Researcher: The target is a DUF3024 domain-containing protein from Paenibacillus: MDDFTKKRIQKIMDHYTENAVPEHVKSQMKISYKIRGNHVTLIEERQAFQSDKWVQLPVAQFRMDEKVWKVYWQDSKGKWYYIDDIDPNEDFETQLKIVDEGHNGMFWG

The starting binder is a nanobody, numbered sequentially rather than by an antibody scheme: EVQLVESGGGLVQPGGSLRLSCTASGMKGRIDTMGWYRQAPGNQRELAATISFDGRTNYADSVKGRFTISRDKNTVYLQMNSLKPEDTAVYYCHLTLFYRDGSYSSYWGQGTQVTVSS

This is the structural model for those sequences.
């Protein structure tokens, strides 16, 4: 994706992830993201029991394809699958909202 | 609504094996812990095995070395080997969810009967 679009996505995701959990919860969990090429990966991180390690739990991946954002979910083997009942959309924030709301429990489980 | 669908119970001879599964759906929180509790008639429900979001397992002493718990996303499995008559019970899937506001909720399956008898 071009640099202008990348910076816009970074601004959206920085705001989303900073506000995703209350301050008192941030010592136990956080929401983060990674951008790689045309892929934006939403990640939940939780602190492992009695450890300084953070377990990364992928939530969703947004893929830009021909100016639209498609939403993917990850199976148990780490493979990403397109979700065909979430329509592609030019508006990234619309897709983020669908994932944030859980889509019938698909993402935050 | 949260649903827990259990399977894999049944009748088996002593020394036999069974594999239980439980699939969770309809969740609005993150899976914190999944596992199995068991209850014989007239007794209290007791922990058999649990697995947390970070992979940490917890077993009752009476099943250690014979039972193995594992999880694949929203499905938990209990491999039960070297079964004894004392393992006869209803096995209930248990789910704890963690929410981004820091709160927890707990859910139980309807139970599956495991009977170990000659």
């Amino acid at each position: 994706m071009d640099d202008f679009t990348k910076k816009r996505i970074q601004k959206i995701m920085d705001h989303y992830t900073e506000n995703a959990v209350p301050e008192h919860v941030k010592s136990q969990m956080k929401i983060s993201y990674k951008i790689r090429g045309n892929h934006v990966t939403l990640i939940e991180e939780r602190q492992a029991f009695q450890s300084d390690k953070w377990v990364q739990l992928p939530v969703a991946q947004f893929r830009m394809d021909e100016k639209v954002w498609k939403v993917y979910w990850q199976d148990s083997k780490g493979k990403w699958y397109y979700i065909d009942d979430i329509d592609p959309n030019e508006d990234f924030e619309t897709q983020l909202k669908i994932v944030d709301e859980g889509h019938n429990g698909m993402f935050w489980g | 609504e949260v649903q827990l669908v259990e399977s894999g119970g049944g009748l088996v001879q002593p020394g036999g094996s069974l594999r239980l599964s439980c699939t969770a759906s309809g969740m609005k929180g993150r899976i914190d812990t999944m596992g199995w509790y068991r209850q014989a008639p007239g007794n209290q429900r007791e922990l058999a095995a649990t697995i947390s979001f970070d992979g940490r397992t917890n077993y009752a002493d009476s099943v250690k070395g014979r039972f193995t718990i594992s999880r694949d996303k929203n499905t938990v499995y209990l491999q039960m080997n070297s079964l004894k008559p004392e393992d006869t019970a209803v096995y209930y899937c248990h789910l704890t969810l963690f929410y981004r506001d820091g709160s927890y909720s707990s859910y139980w399956g309807q139970g599956t009967q495991v009977t170990v008898s000659s």

How does it sit?

Modeller: In CDR1, binder R30 forms a salt bridge with target E44 and packs on W108, while binder D32 pairs with target R46. CDR2 lies against the target's R46, A48 and F49. In CDR3, binder F98 packs on target M29 and R46, and binder R100 bonds to target Y16 and D100. All structures and binding effects here come from computation, not measurement.

Researcher: What does F98E do in CDR3?

Modeller: The modelled interaction gets much weaker, and no reliable pose emerges. The ring rested on target M29 and R46. Glutamate could in principle pair with arginine, but this spot seems to need nonpolar packing.

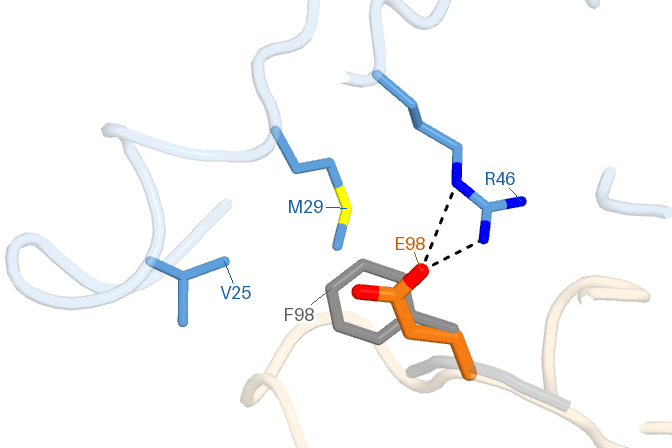
Binder F98E, old side chain in gray and new in orange, with target V25, M29 and R46 in blue. These views use one predicted model apiece and draw its polar contacts as dashes; the text follows the consensus of the predictions, so the two can differ.

Researcher: And D54E/G102N, in CDR2 and CDR3?

Modeller: That mutant's predicted interaction is far weaker, with no dependable placement. Binder D54 packed on target A48 and hydrogen-bonded to the F49 backbone, while binder G102 grazed target V25. Either added length or lost glycine flexibility could be responsible.

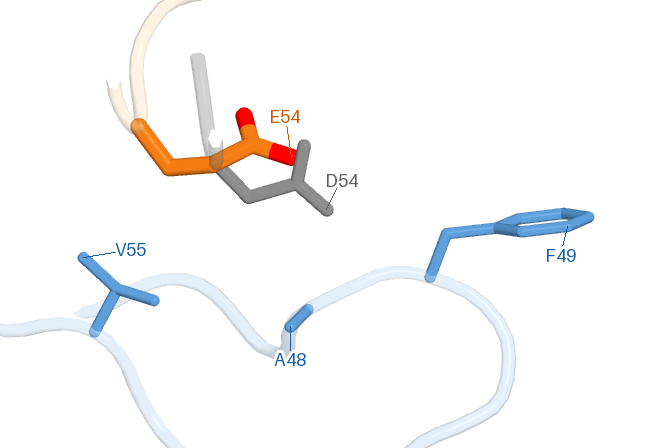
Binder D54E with target A48, F49 and V55.

Researcher: What about G29L/D54T?

Modeller: The modelled interaction weakens sharply, leaving the pose uncertain. Binder G29 in CDR1 only brushed target W108 and G109. Leucine may crowd that spot, or threonine may miss the aspartate's bond to target F49.

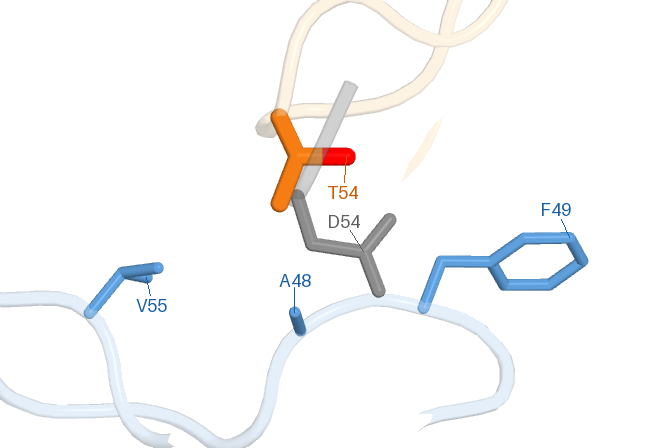
Binder D54T with target A48, F49 and V55.

Researcher: How does D32W fare?

Modeller: Predicted strength is about the same. The salt bridge to target R46 goes, and tryptophan only skims target F49. Binder R30 now packs on R46 despite their like charges. That bridge appears dispensable here.

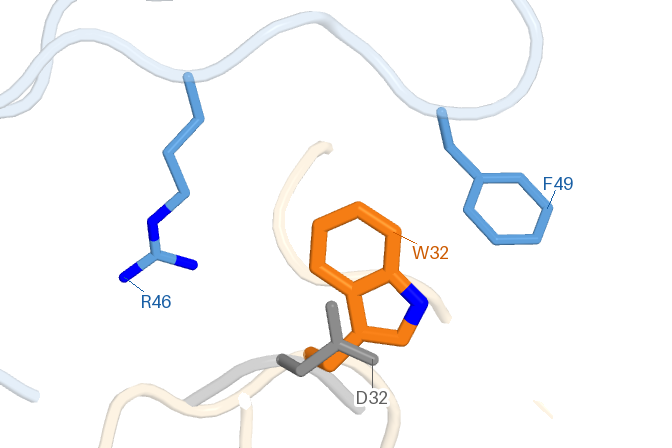
Binder D32W with target R46 and F49.

Researcher: And Y104R, in CDR3?

Modeller: The modelled interaction gets stronger, making this the baseline. Tyrosine hardly reached target Q28 and R46, whereas arginine hydrogen-bonds to Q28. Its long polar side chain plausibly suits that amide. Binder M27 also gains packing on target G109.

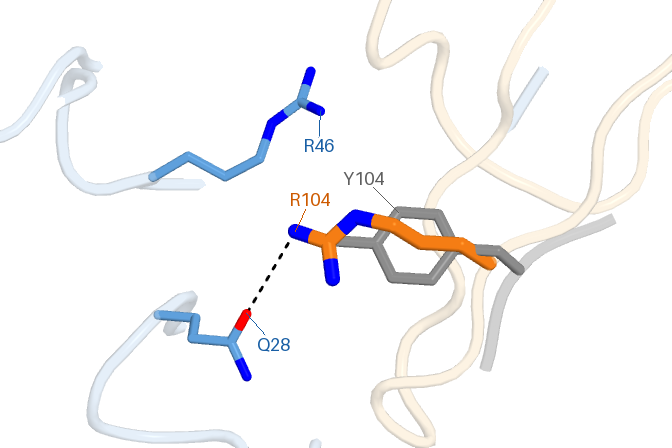
Binder Y104R with target Q28 and R46.

Researcher: What happens with G29D/F53K?

Modeller: It gives a weaker modelled interaction. Binder D29 just brushes target W108. In CDR2, F53 packed on target R46 and V55; lysine keeps R46, trades V55 for L57 and bonds to the target's W108 and G109 backbone. A positive charge beside R46 may offset those bonds, though either mutation could be at fault.

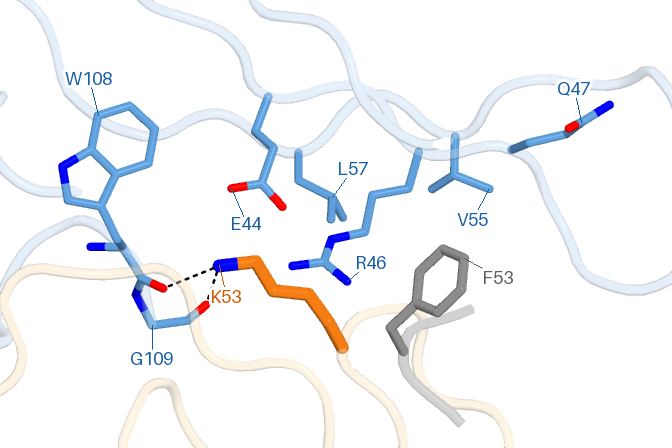
Binder F53K with target R46, V55, L57, W108 and G109.

Researcher: How about R56F/R104K?

Modeller: The predicted interaction barely changes, so the baseline stays. Binder F56 keeps the arginine's packing on target F49 and adds Q50, while binder K104 loses the bond to target Q28. The effects may cancel, or both may be small.

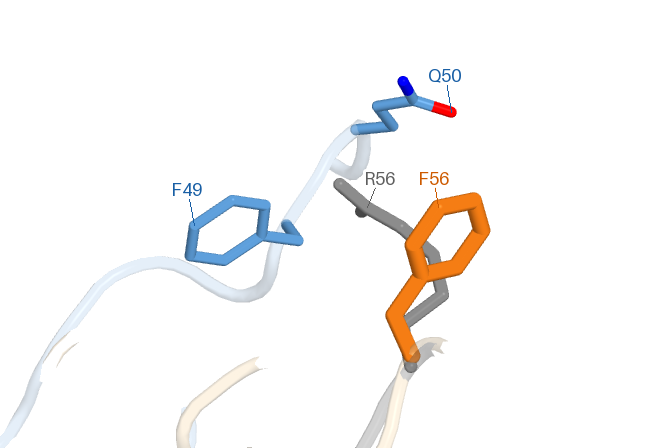
Binder R56F with target F49 and Q50.

Researcher: And R30L/R100I?

Modeller: The modelled interaction gets weaker. Binder L30 still packs on target E44 and W108, and binder I100 on target V21 and M29. But the salt bridges to target E44 and D100 vanish, along with the bond to Y16. Packing alone apparently cannot replace both arginines.

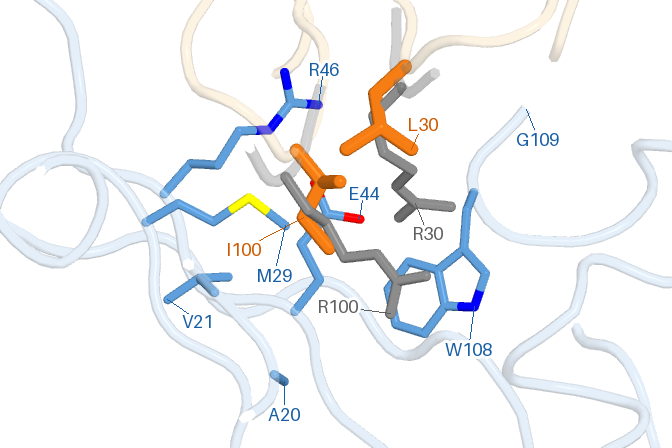
Binder R30L/R100I with target V21, M29, E44 and W108.

Researcher: What does G102M do?

Modeller: Predicted binding becomes much weaker, without a trustworthy pose. Binder G102 scarcely met target V25, so lost contacts explain little. Since asparagine here also featured in a mutant that lost its pose, the loop may need glycine's flexibility or small size.

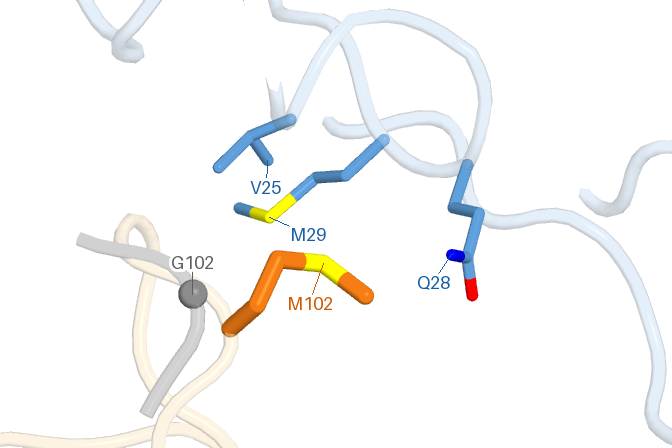
Binder G102M with target V25, Q28 and M29.

Researcher: What about S52N/Y99R?

Modeller: The modelled interaction holds roughly level, and neither mutation is kept. These CDR2 and CDR3 positions had no stable contact before. Now binder N52 merely grazes target F49, and binder R99 target M29.

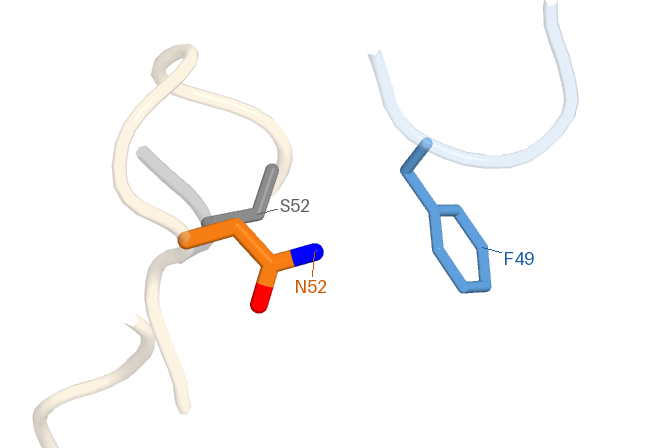
Binder S52N with target F49.

Researcher: And M27H/G29S, both in CDR1?

Modeller: The modelled interaction gets much stronger, and this becomes the baseline. Binder M27 packed on target G109; histidine packs on target G105 and W108 and hydrogen-bonds to the G105 backbone. Binder G26 gains bonds to target N104, and binder K28 packs on target E101. Binder S29 only brushes W108. The contacts suggest a better fit along the target's C-terminal loop, though serine could contribute by shaping CDR1.

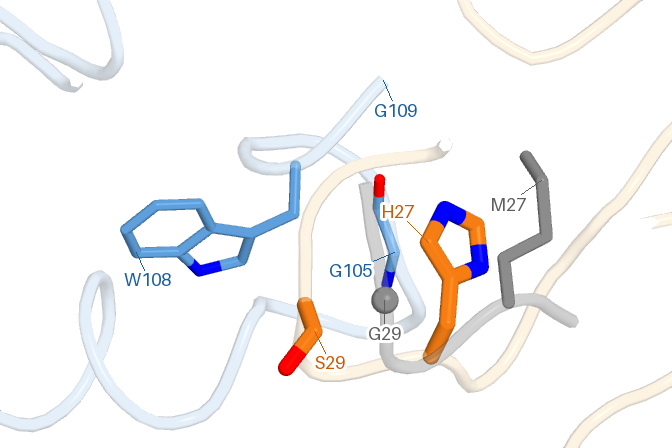
Binder M27H/G29S with target G105, W108 and G109.

Researcher: How does S29A/F98I compare?

Modeller: Predicted strength is essentially unchanged, so the baseline stands. Alanine grazes target W108 as serine did. Binder I98 keeps packing on target R46 but loses Q28 and M29. An aromatic ring seems optional here, as does the serine hydroxyl.

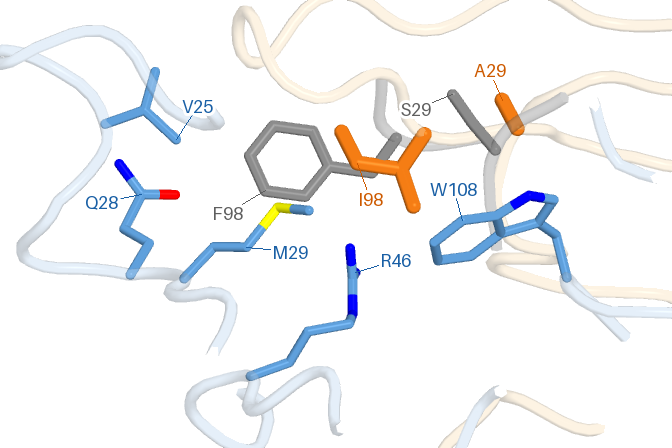
Binder S29A/F98I with target Q28, M29, R46 and W108.

Researcher: What about R30W?

Modeller: That makes the modelled interaction far weaker. Arginine paired with target E44, packed on W108 and bonded to the backbone of L57, P58 and G109. Tryptophan packs on target L57 and P58 but loses the salt bridge, and backbone bonds from binder G26 and H27 to target N104 and G105 disappear. The arginine probably anchors the whole loop.

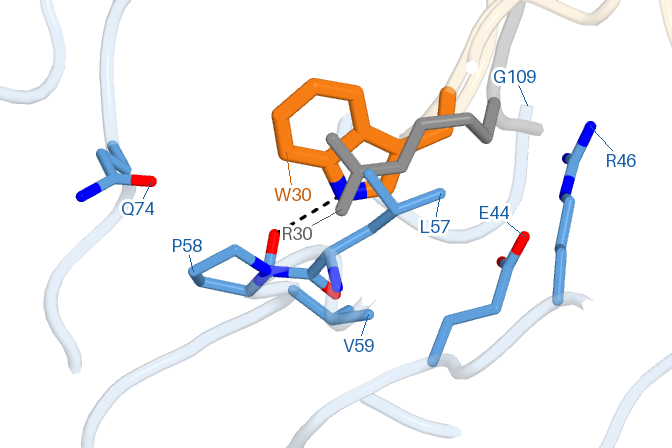
Binder R30W, with the old binder laid onto the new pose, beside target E44, L57, P58 and G109.

Researcher: And S29I/F98L?

Modeller: The predicted interaction weakens greatly. Binder L98 still packs on target M29 and R46, but binder I29 makes no lasting contact, and CDR1 loses backbone bonds to target N104 and G105. That points toward bulk at binder position 29, although neither mutation is isolated.

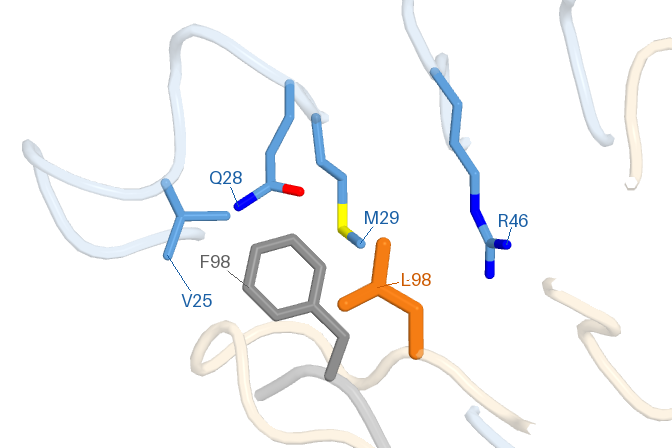
Binder F98L with target Q28, M29 and R46.

Researcher: What does F53W/Y99R give?

Modeller: A stronger modelled interaction, and a new baseline. Binder W53 keeps the phenylalanine's packing on target R46 and V55 and adds L57, while binder H27 gains a bond to the target's W108 backbone. Binder R99 only skims target M29, as tyrosine did. The broader ring is the likelier cause, but the two mutations come together.

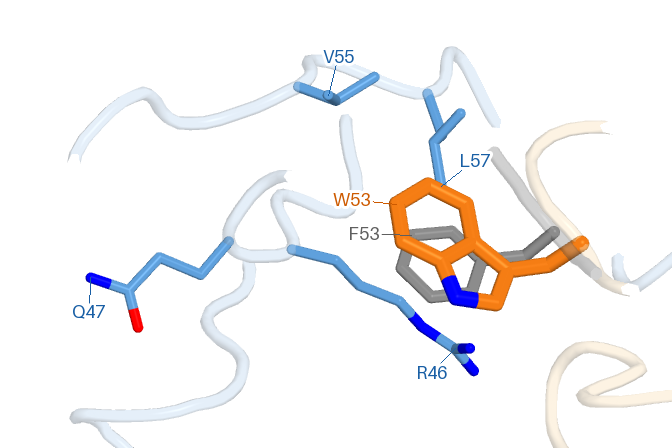
Binder F53W with target R46, V55 and L57.

Researcher: And H27L/R30L?

Modeller: The modelled interaction gets much weaker. Binder L27 loses the histidine's hold on target G105 and W108. Binder L30 packs along target E44 to R46 and on L57, with no salt bridge, and binder G26 loses its bonds to target N104. Leucine side chains cannot hydrogen-bond, which probably matters against so much exposed backbone.

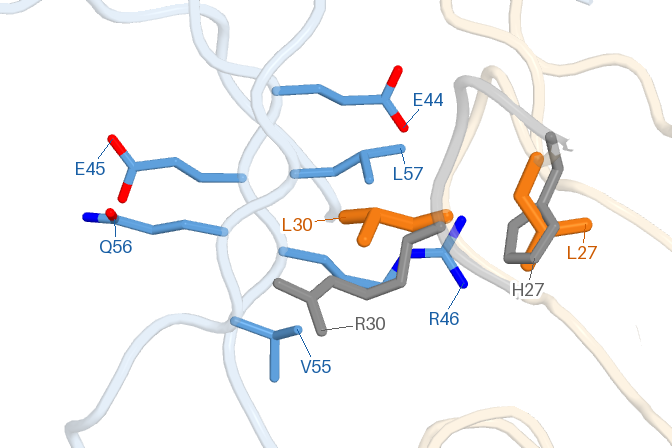
Binder H27L/R30L, with the old binder laid onto the new pose, beside target E44, E45, R46 and L57.

Researcher: Which design is best overall?

Modeller: The one carrying M27H/G29S/F53W/Y99R/Y104R, whose interaction is confidently modelled and predicted to be far stronger than at the start.

Its sequence is: EVQLVESGGGLVQPGGSLRLSCTASGHKSRIDTMGWYRQAPGNQRELAATISWDGRTNYADSVKGRFTISRDKNTVYLQMNSLKPEDTAVYYCHLTLFRRDGSRSSYWGQGTQVTVSS

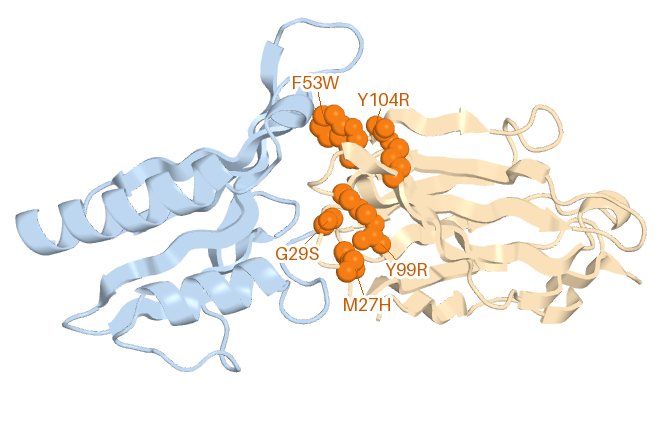
The final complex, with the target pale blue, the binder pale orange and side chains that differ from the start as orange spheres.

Researcher: So what does this target want from a binder?

Modeller: The predictions favor a CDR1 that hydrogen-bonds along the target's C-terminal loop, with histidine at binder position 27, a small residue at 29, and arginine at 30 to pair with target E44. They favor a broad aromatic at binder 53 over target R46, V55 and L57, a nonpolar side chain at binder 98 against target R46, and arginine at binder 100 for target Y16 and D100. Arginine also beats tyrosine at binder 104, while binder 32, 52, 56 and 99 look tolerant.

They disfavor glutamate at binder 98, tryptophan at 30 and replacing the glycine at 102. With less certainty, because those mutations come in pairs, they argue against bulk at binder 29, lysine at 53, changing D54, and swapping H27, R30 or R100 for aliphatic side chains.